Designing a minibinder against a Bacillota flavodoxin family protein

The site on this flavodoxin family protein from Bacillota poses a problem of mixed chemistry. Bulky aromatic rings and cysteines lie alongside charged side chains and loops rich in hydrogen-bonding groups. A binder must cover the nonpolar surface without leaving polar groups buried and unpaired. All structures and binding outcomes here are computed, with no measured affinities behind them.

Target sequence: MKTMIVREYNTVMLPDSYLLDLNTHQIKGCCGCWTCWWKTPGRCIHHDLDCFYHHYITAEKVTFYLTVSQGFISANLKTLFDRMIPLFLPYTNYGSGESMHDPRYERYPDIEIYYQDTFFNTAEKQIFEDYLQRTFYQFHSKTIHLTGETPGVRS

Starting binder, 63 residues: YDRRLYEEVVERAEKQPGMSEEVARRKLDLVLSRAGASDELLEFFLEALRNGRHIFNFYFFFF

A model of the two together, with the target as the first chain:
Amino acid sequence: MKTMIVREYNTVMLPDSYLLDLNTHQIKGCCGCWTCWWKTPGRCIHHDLDCFYHHYITAEKVTFYLTVSQGFISANLKTLFDRMIPLFLPYTNYGSGESMHDPRYERYPDIEIYYQDTFFNTAEKQIFEDYLQRTFYQFHSKTIHLTGETPGVRS
Amino acid sequence: YDRRLYEEVVERAEKQPGMSEEVARRKLDLVLSRAGASDELLEFFLEALRNGRHIFNFYFFFF
């Protein structure tokens, strides 16, 4: 099975998985230039994620290891999500009952998410999980599974 | 850029679900300011709209 790992903290590495480490890999922000949508379809002008795009769309499963930053996703993860647009088309449709970007590729990976559960209350945790579920649904993933991990001794 | 192309993009885009003339203009102006205004980009939008595609109705990733 071809897999990929995106992480915000150290994890046990799988031998043949491509790794994107959000703490060490500097990702440039999307500048909204539309180049990946109309001039060089599927290719961003920054090139700092070219290997990521290839491995993401060829992986059967992508596993995320996320931290919680001030009750939500980290700024680095948000930057990565903004930079995902080359994987989709600029066109939208309502086939699902809501506006979604048309896929550029025939399939997208299943998503597995582990996050360090540092939430103080259940409502914030639910908002965080709902956002991630919604995001990867919009990214055309069919299976999205989330697991909160206790980072150590709690109360 | 050709103002007539701009106005034709707006006219077609405003007919999309959830769009209005005001919203279409605001979104088109934003894209042009970031991507660079050109007849080629406006023609890209017109080709998409003429083929029944929806554009500018962004949901998650941009704004």

Initially, the binder's second and third helices rest against target W34, W38 and their neighbors, while its aromatic C-terminal loop reaches target Y91, T92, Y94, S99 and H101. Each step modifies the best design so far and is judged against it. Replacements always refer to the binder.

The first step combines P17L and N57Y, and predicted affinity decreases. These loop residues both met target Y94, P17 by packing and N57 by a hydrogen bond, with another through the backbone to target S99. The variant has no reliable pose, so lost loop rigidity and lost polar pairing cannot be told apart.

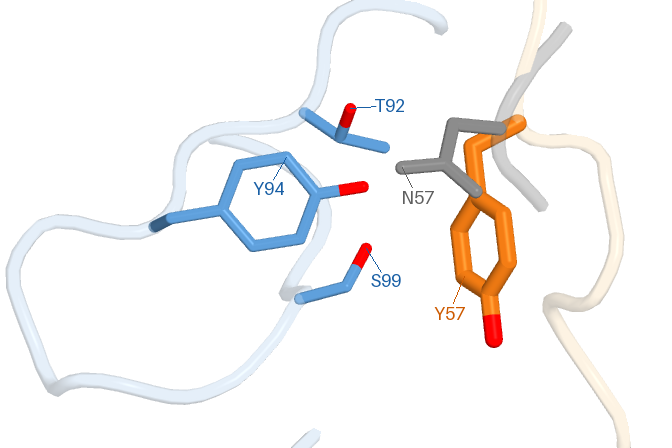
N57Y near target T92, Y94 and S99, with the old side chain gray, the new one orange and target residues blue. The close-ups each come from a single predicted structure, whose polar contacts are dashed; some don't hold up in repeat predictions, and the text doesn't count them.

F56T, in the C-terminal loop, is disfavored by the calculation. F56 only grazed target W34, yet the threonine variant cannot be placed with confidence. A small, polar, β-branched residue may support the loop poorly.

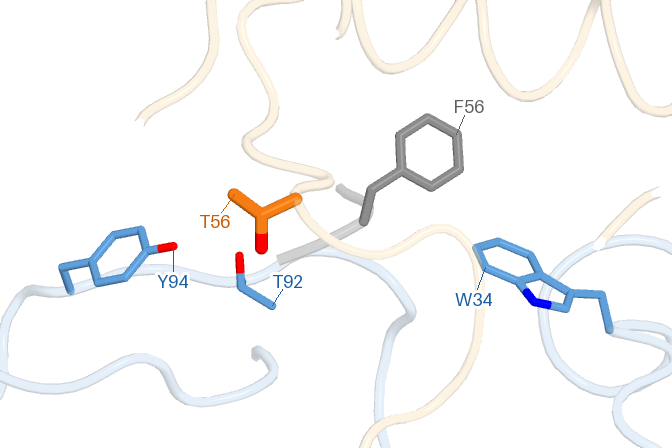
F56T beside target W34, T92 and Y94.

With L41F and Y59H, predicted affinity increases. In the third helix, L41 touched target W38, whereas F41 spans both W34 and W38. In the loop, Y59 lay against target Q138, whereas H59 packs against target S99 and H101 and hydrogen-bonds with both. A broader ring plausibly suits the tryptophans and an imidazole the polar loop, though their contributions are not separated. Both replacements are carried forward.

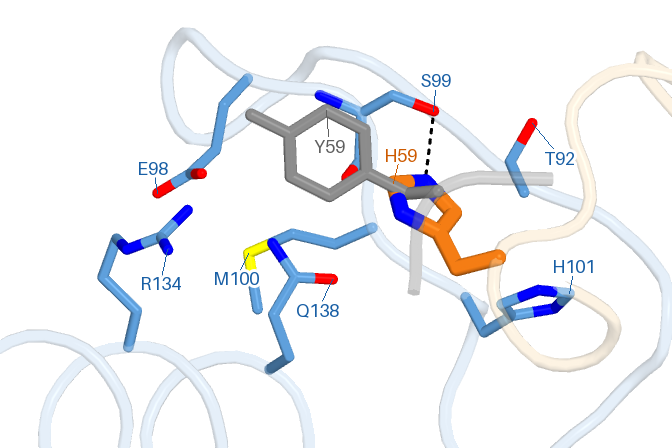
Y59H among target residues including S99, H101 and Q138.

The pair F41G and F58V brings a large decrease in predicted affinity. Binder F41 covered target W34 and W38, and F58 covered W34 and W37. No dependable pose remains, probably because much nonpolar surface is removed, and glycine may also loosen the helix.

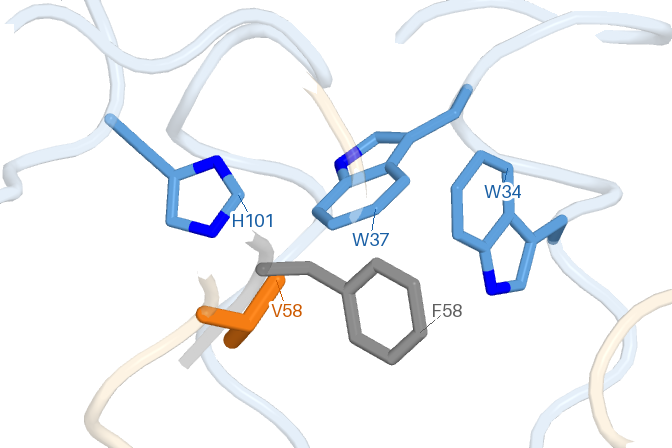
F58V with target W34, W37 and H101.

The calculation disfavors F45W, in the third helix. The phenylalanine rested on target W34, and the tryptophan variant has no trustworthy placement. The larger indole may not fit there.

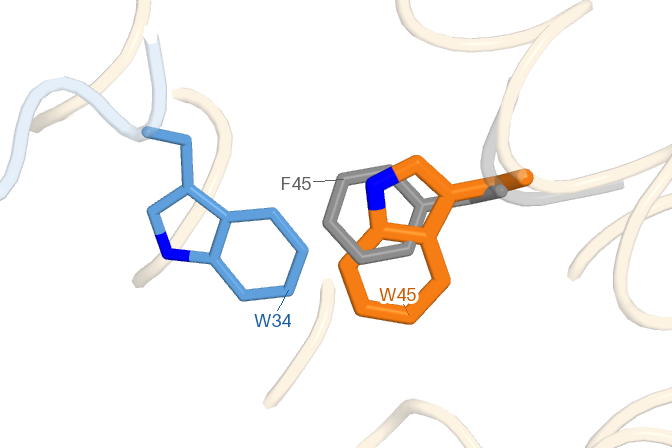
F45W next to target W34.

F41L together with F44P is strongly disfavored. Both phenylalanines lay against target W34 and W38, and without them the pose is uncertain. Leucine was accommodated at 41 in the starting design, so suspicion falls on proline, which removes a ring and interrupts helical hydrogen bonding.

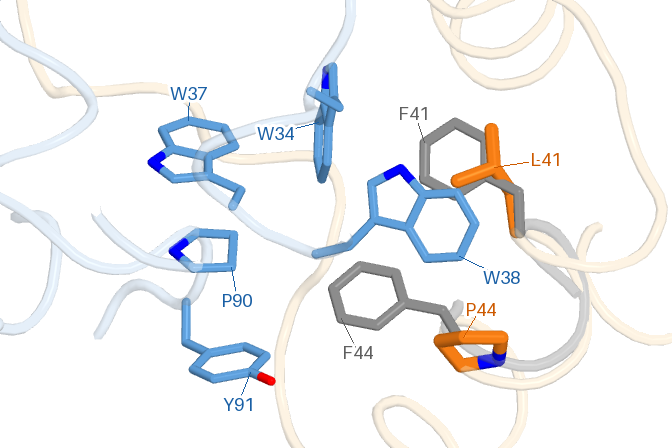
F44P and F41L near target W34, W37 and W38, with the variant overlaid on the earlier pose.

R34K, F45L and F58Y leave predicted affinity essentially unchanged. In the second helix, K34 packs against target G32, which arginine only brushed. L45 still meets target W34, and Y58 keeps W34 while exchanging W37 for H101, although binder I55 loses touch with W34. These conservative replacements seem tolerated as a group, but are not retained.

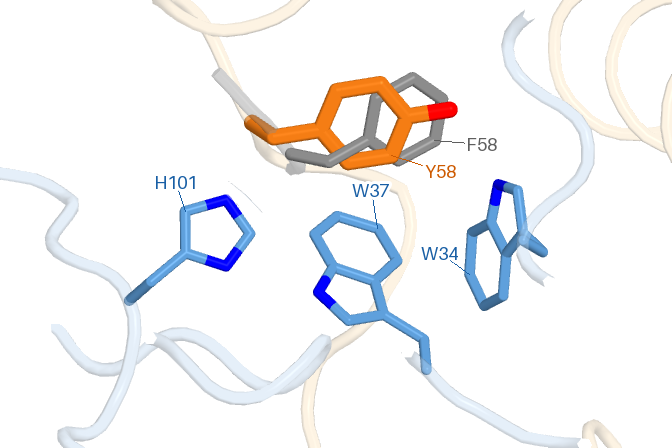
F58Y with target W34, W37 and H101.

On its own, F44I sharply decreases predicted affinity. The ring that lay against target W34 and W38 is gone, and no convincing pose is found. Isoleucine is also hydrophobic, so the position appears to need a flat aromatic shape, and β-branching may suit the helix poorly.

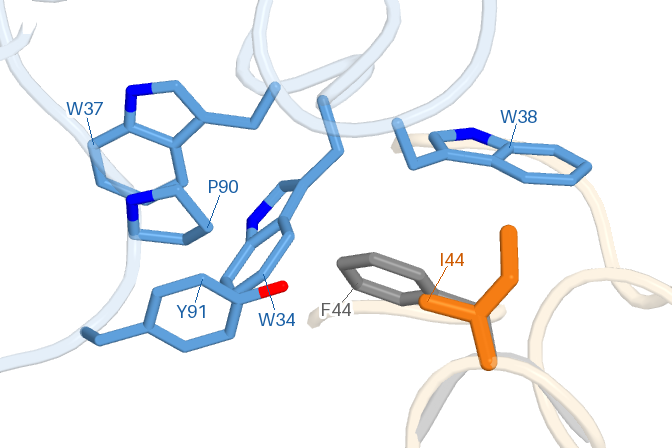
F44I near target W34, W37 and W38, with the variant overlaid on the earlier pose.

The calculation strongly disfavors F41Y with H54N. F41 sat against target W34 and W38, while loop residue H54 hydrogen-bonded through its backbone to target T92. The variant's placement is unresolved. A hydroxyl forced into a nonpolar contact could be costly, but this step isolates neither replacement.

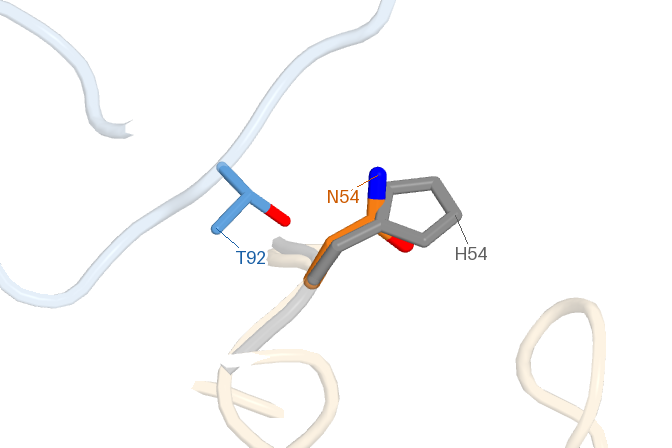
H54N beside target T92.

Predicted affinity holds about level with R53Y and F61N, both in the C-terminal loop. Y53 packs against target Y91 as arginine did. N61 gives up the phenylalanine's contact with target I85 and only skims K78 and D82. Binder P17 and N57 gain contacts with target Y94 and S99, respectively, perhaps in compensation. Neither replacement is kept.

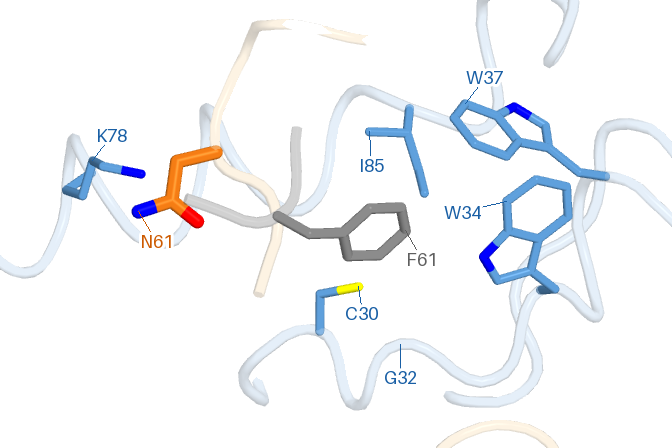
F61N among target residues including W37, K78 and I85.

F60M with F62Y makes no appreciable difference to the calculation. F60 had no persistent partner and M60 merely brushes target H101, while a faint contact between F62 and target K78 disappears with tyrosine. Little interface is at stake in these models, and the best design so far stands.

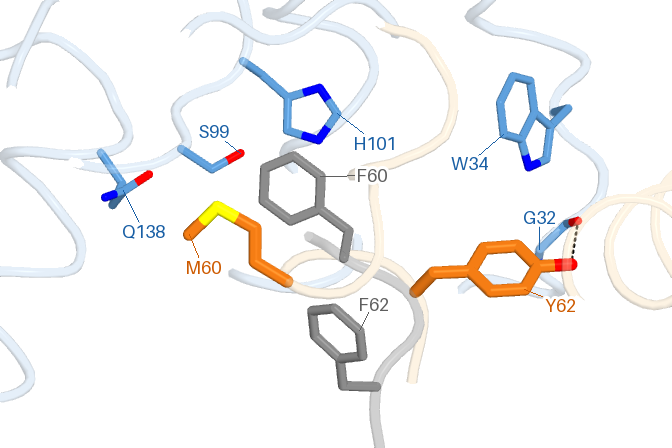
F62Y and F60M near target W34, H101 and Q138, with the old binder overlaid on the new pose.

Predicted affinity decreases steeply with V31A and A35P. From the second helix, V31 contacted target W34 and A35 contacted target C33. The variant lacks a credible pose, which could reflect reduced packing from alanine, helix distortion by proline, or both.

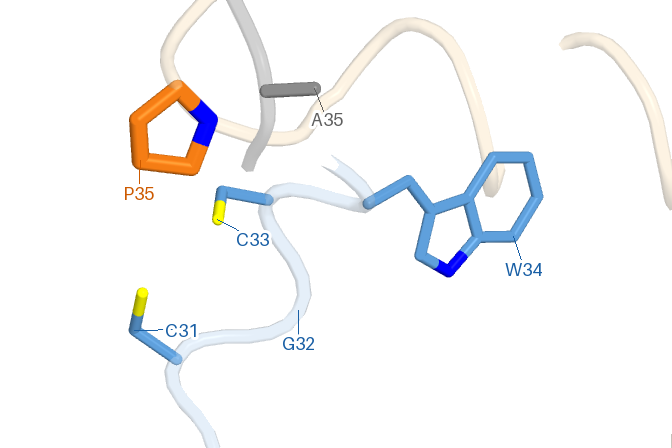
A35P with target C31, G32, C33 and W34.

E14S with F44Y is favored by the calculation. Position 14, in the first helix, has no lasting target contact in either form. Y44 preserves the packing on target W34 and W38 and adds a hydrogen bond to the backbone of W37. Binder E40 also gains a salt bridge to target K39, while H54 loses a hydrogen bond to target T92. A ring whose hydroxyl finds a partner is the likelier explanation, although serine may contribute. Both replacements are adopted.

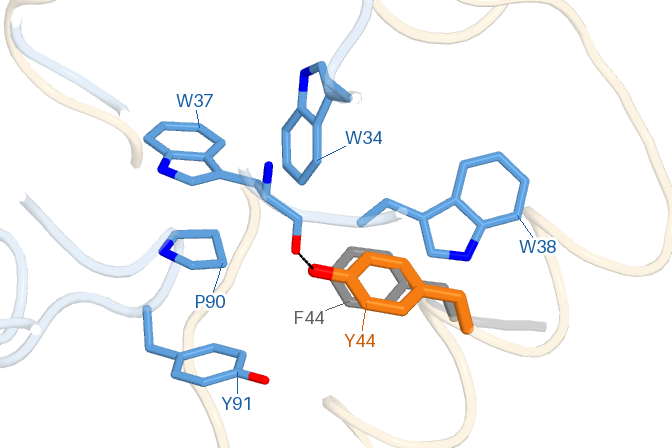
F44Y among target W34, W37, W38, P90 and Y91.

F56L increases predicted affinity and is carried forward. Neither side chain holds a steady target contact, so direct packing does not explain the result. Neighboring I55 now reaches target P90, while N57 loses a backbone hydrogen bond to target S99. Leucine, larger and less polar than the threonine tried earlier, may help the loop settle.

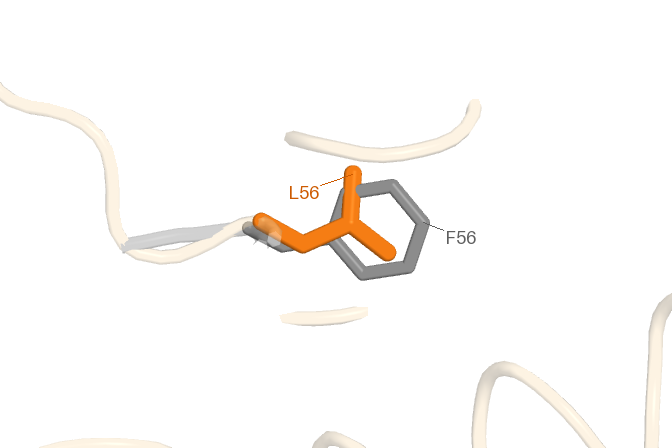
F56L, with no target residue close enough to be drawn.

For I55L, predicted affinity decreases. Both isomers touch target W34, P90 and Y91, so the immediate partners offer no explanation. Farther along the loop, binder F60 loses target H101 and F61 gains target F139, hinting that the altered branching shifts the chain.

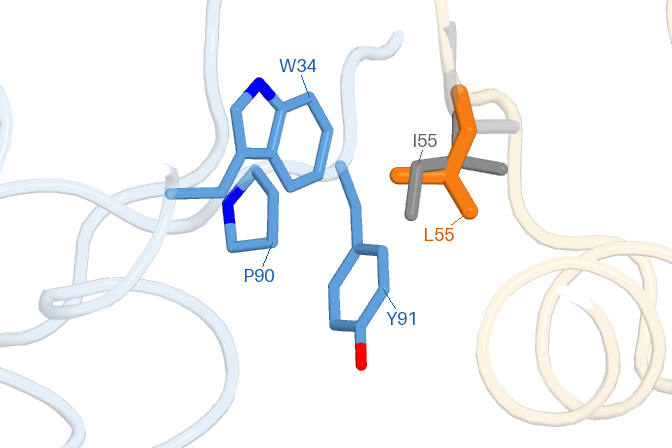
I55L with target W34, P90 and Y91.

V9I, D39N and H54N together produce a large increase in predicted affinity, and all are kept. Helical positions 9 and 39 have no sustained target contact before or after. N54 preserves the backbone pairing with target T92 and regains the hydrogen bond lost earlier. Binder N57 now hydrogen-bonds to target S99, and H59 hydrogen-bonds to Q138 and packs on H101. The loop appears better seated, but no single replacement can be credited. Since H54N is compatible with this gain, F41Y becomes the likelier cause of the earlier loss, though the backgrounds differ.

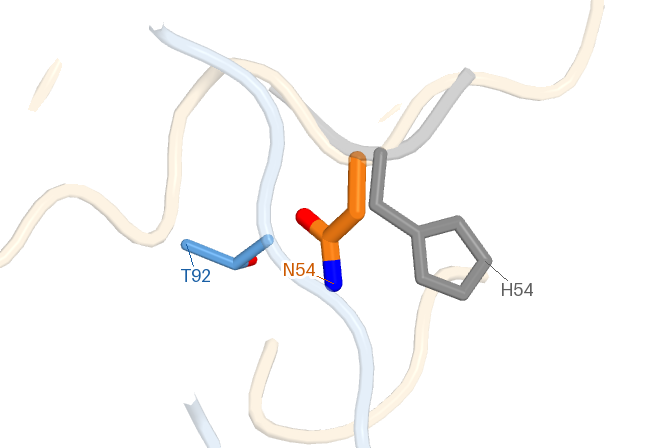
H54N beside target T92.

E40D, in the third helix, is disfavored. Aspartate still touches target W38 but loses the glutamate's salt bridge to target K39, presumably because it is too short. Around target S99, binder N57 loses a hydrogen bond and H59 gains one.

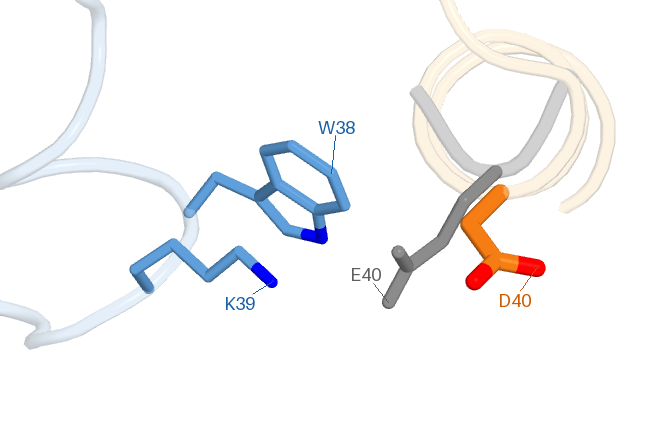
E40D with target W38 and K39.

The best design overall carries V9I, E14S, D39N, L41F, F44Y, H54N, F56L and Y59H. Its predicted affinity is far higher than that of the starting binder, and its interface is modelled with confidence.

Final binder: YDRRLYEEIVERASKQPGMSEEVARRKLDLVLSRAGASNEFLEYFLEALRNGRNILNFHFFFF

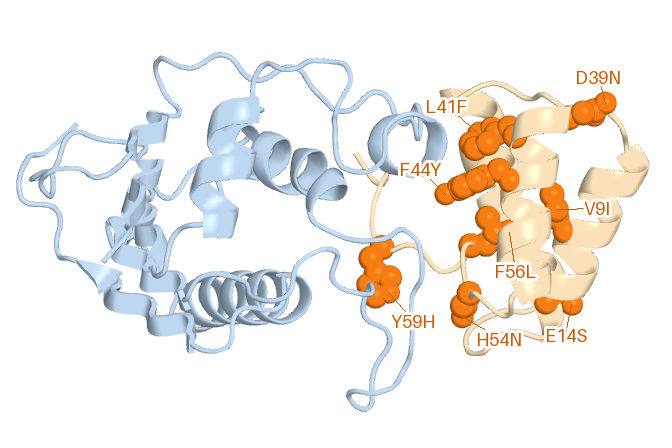
The final complex, with the target pale blue, the binder pale orange and side chains that differ from the start as orange spheres.

The predictions favor a binder that surrounds target W34, W37 and W38 with well-fitted nonpolar side chains. Binder F41 and Y44 supply aromatic faces, the latter with a paired hydroxyl, supported by V31, F45, I55 and an aromatic residue at 58. In the final model, F60 and F61 extend this cover toward target I85, although both tolerated replacement in an earlier background. At the polar margin, the calculation favors glutamate at 40 to reach target K39, and designs with N54 paired to T92, N57 to Y94 and S99, and H59 to S99, H101 and Q138. Behind the interface, it prefers leucine at 56.

The predictions argue against isoleucine at 44, tryptophan at 45, leucine at 55, threonine at 56 and aspartate at 40. On the weaker evidence of combined replacements, they also discourage proline or glycine in the contacting helices, tyrosine at 41 or 57, and shrinking the side chains at 31 and 58.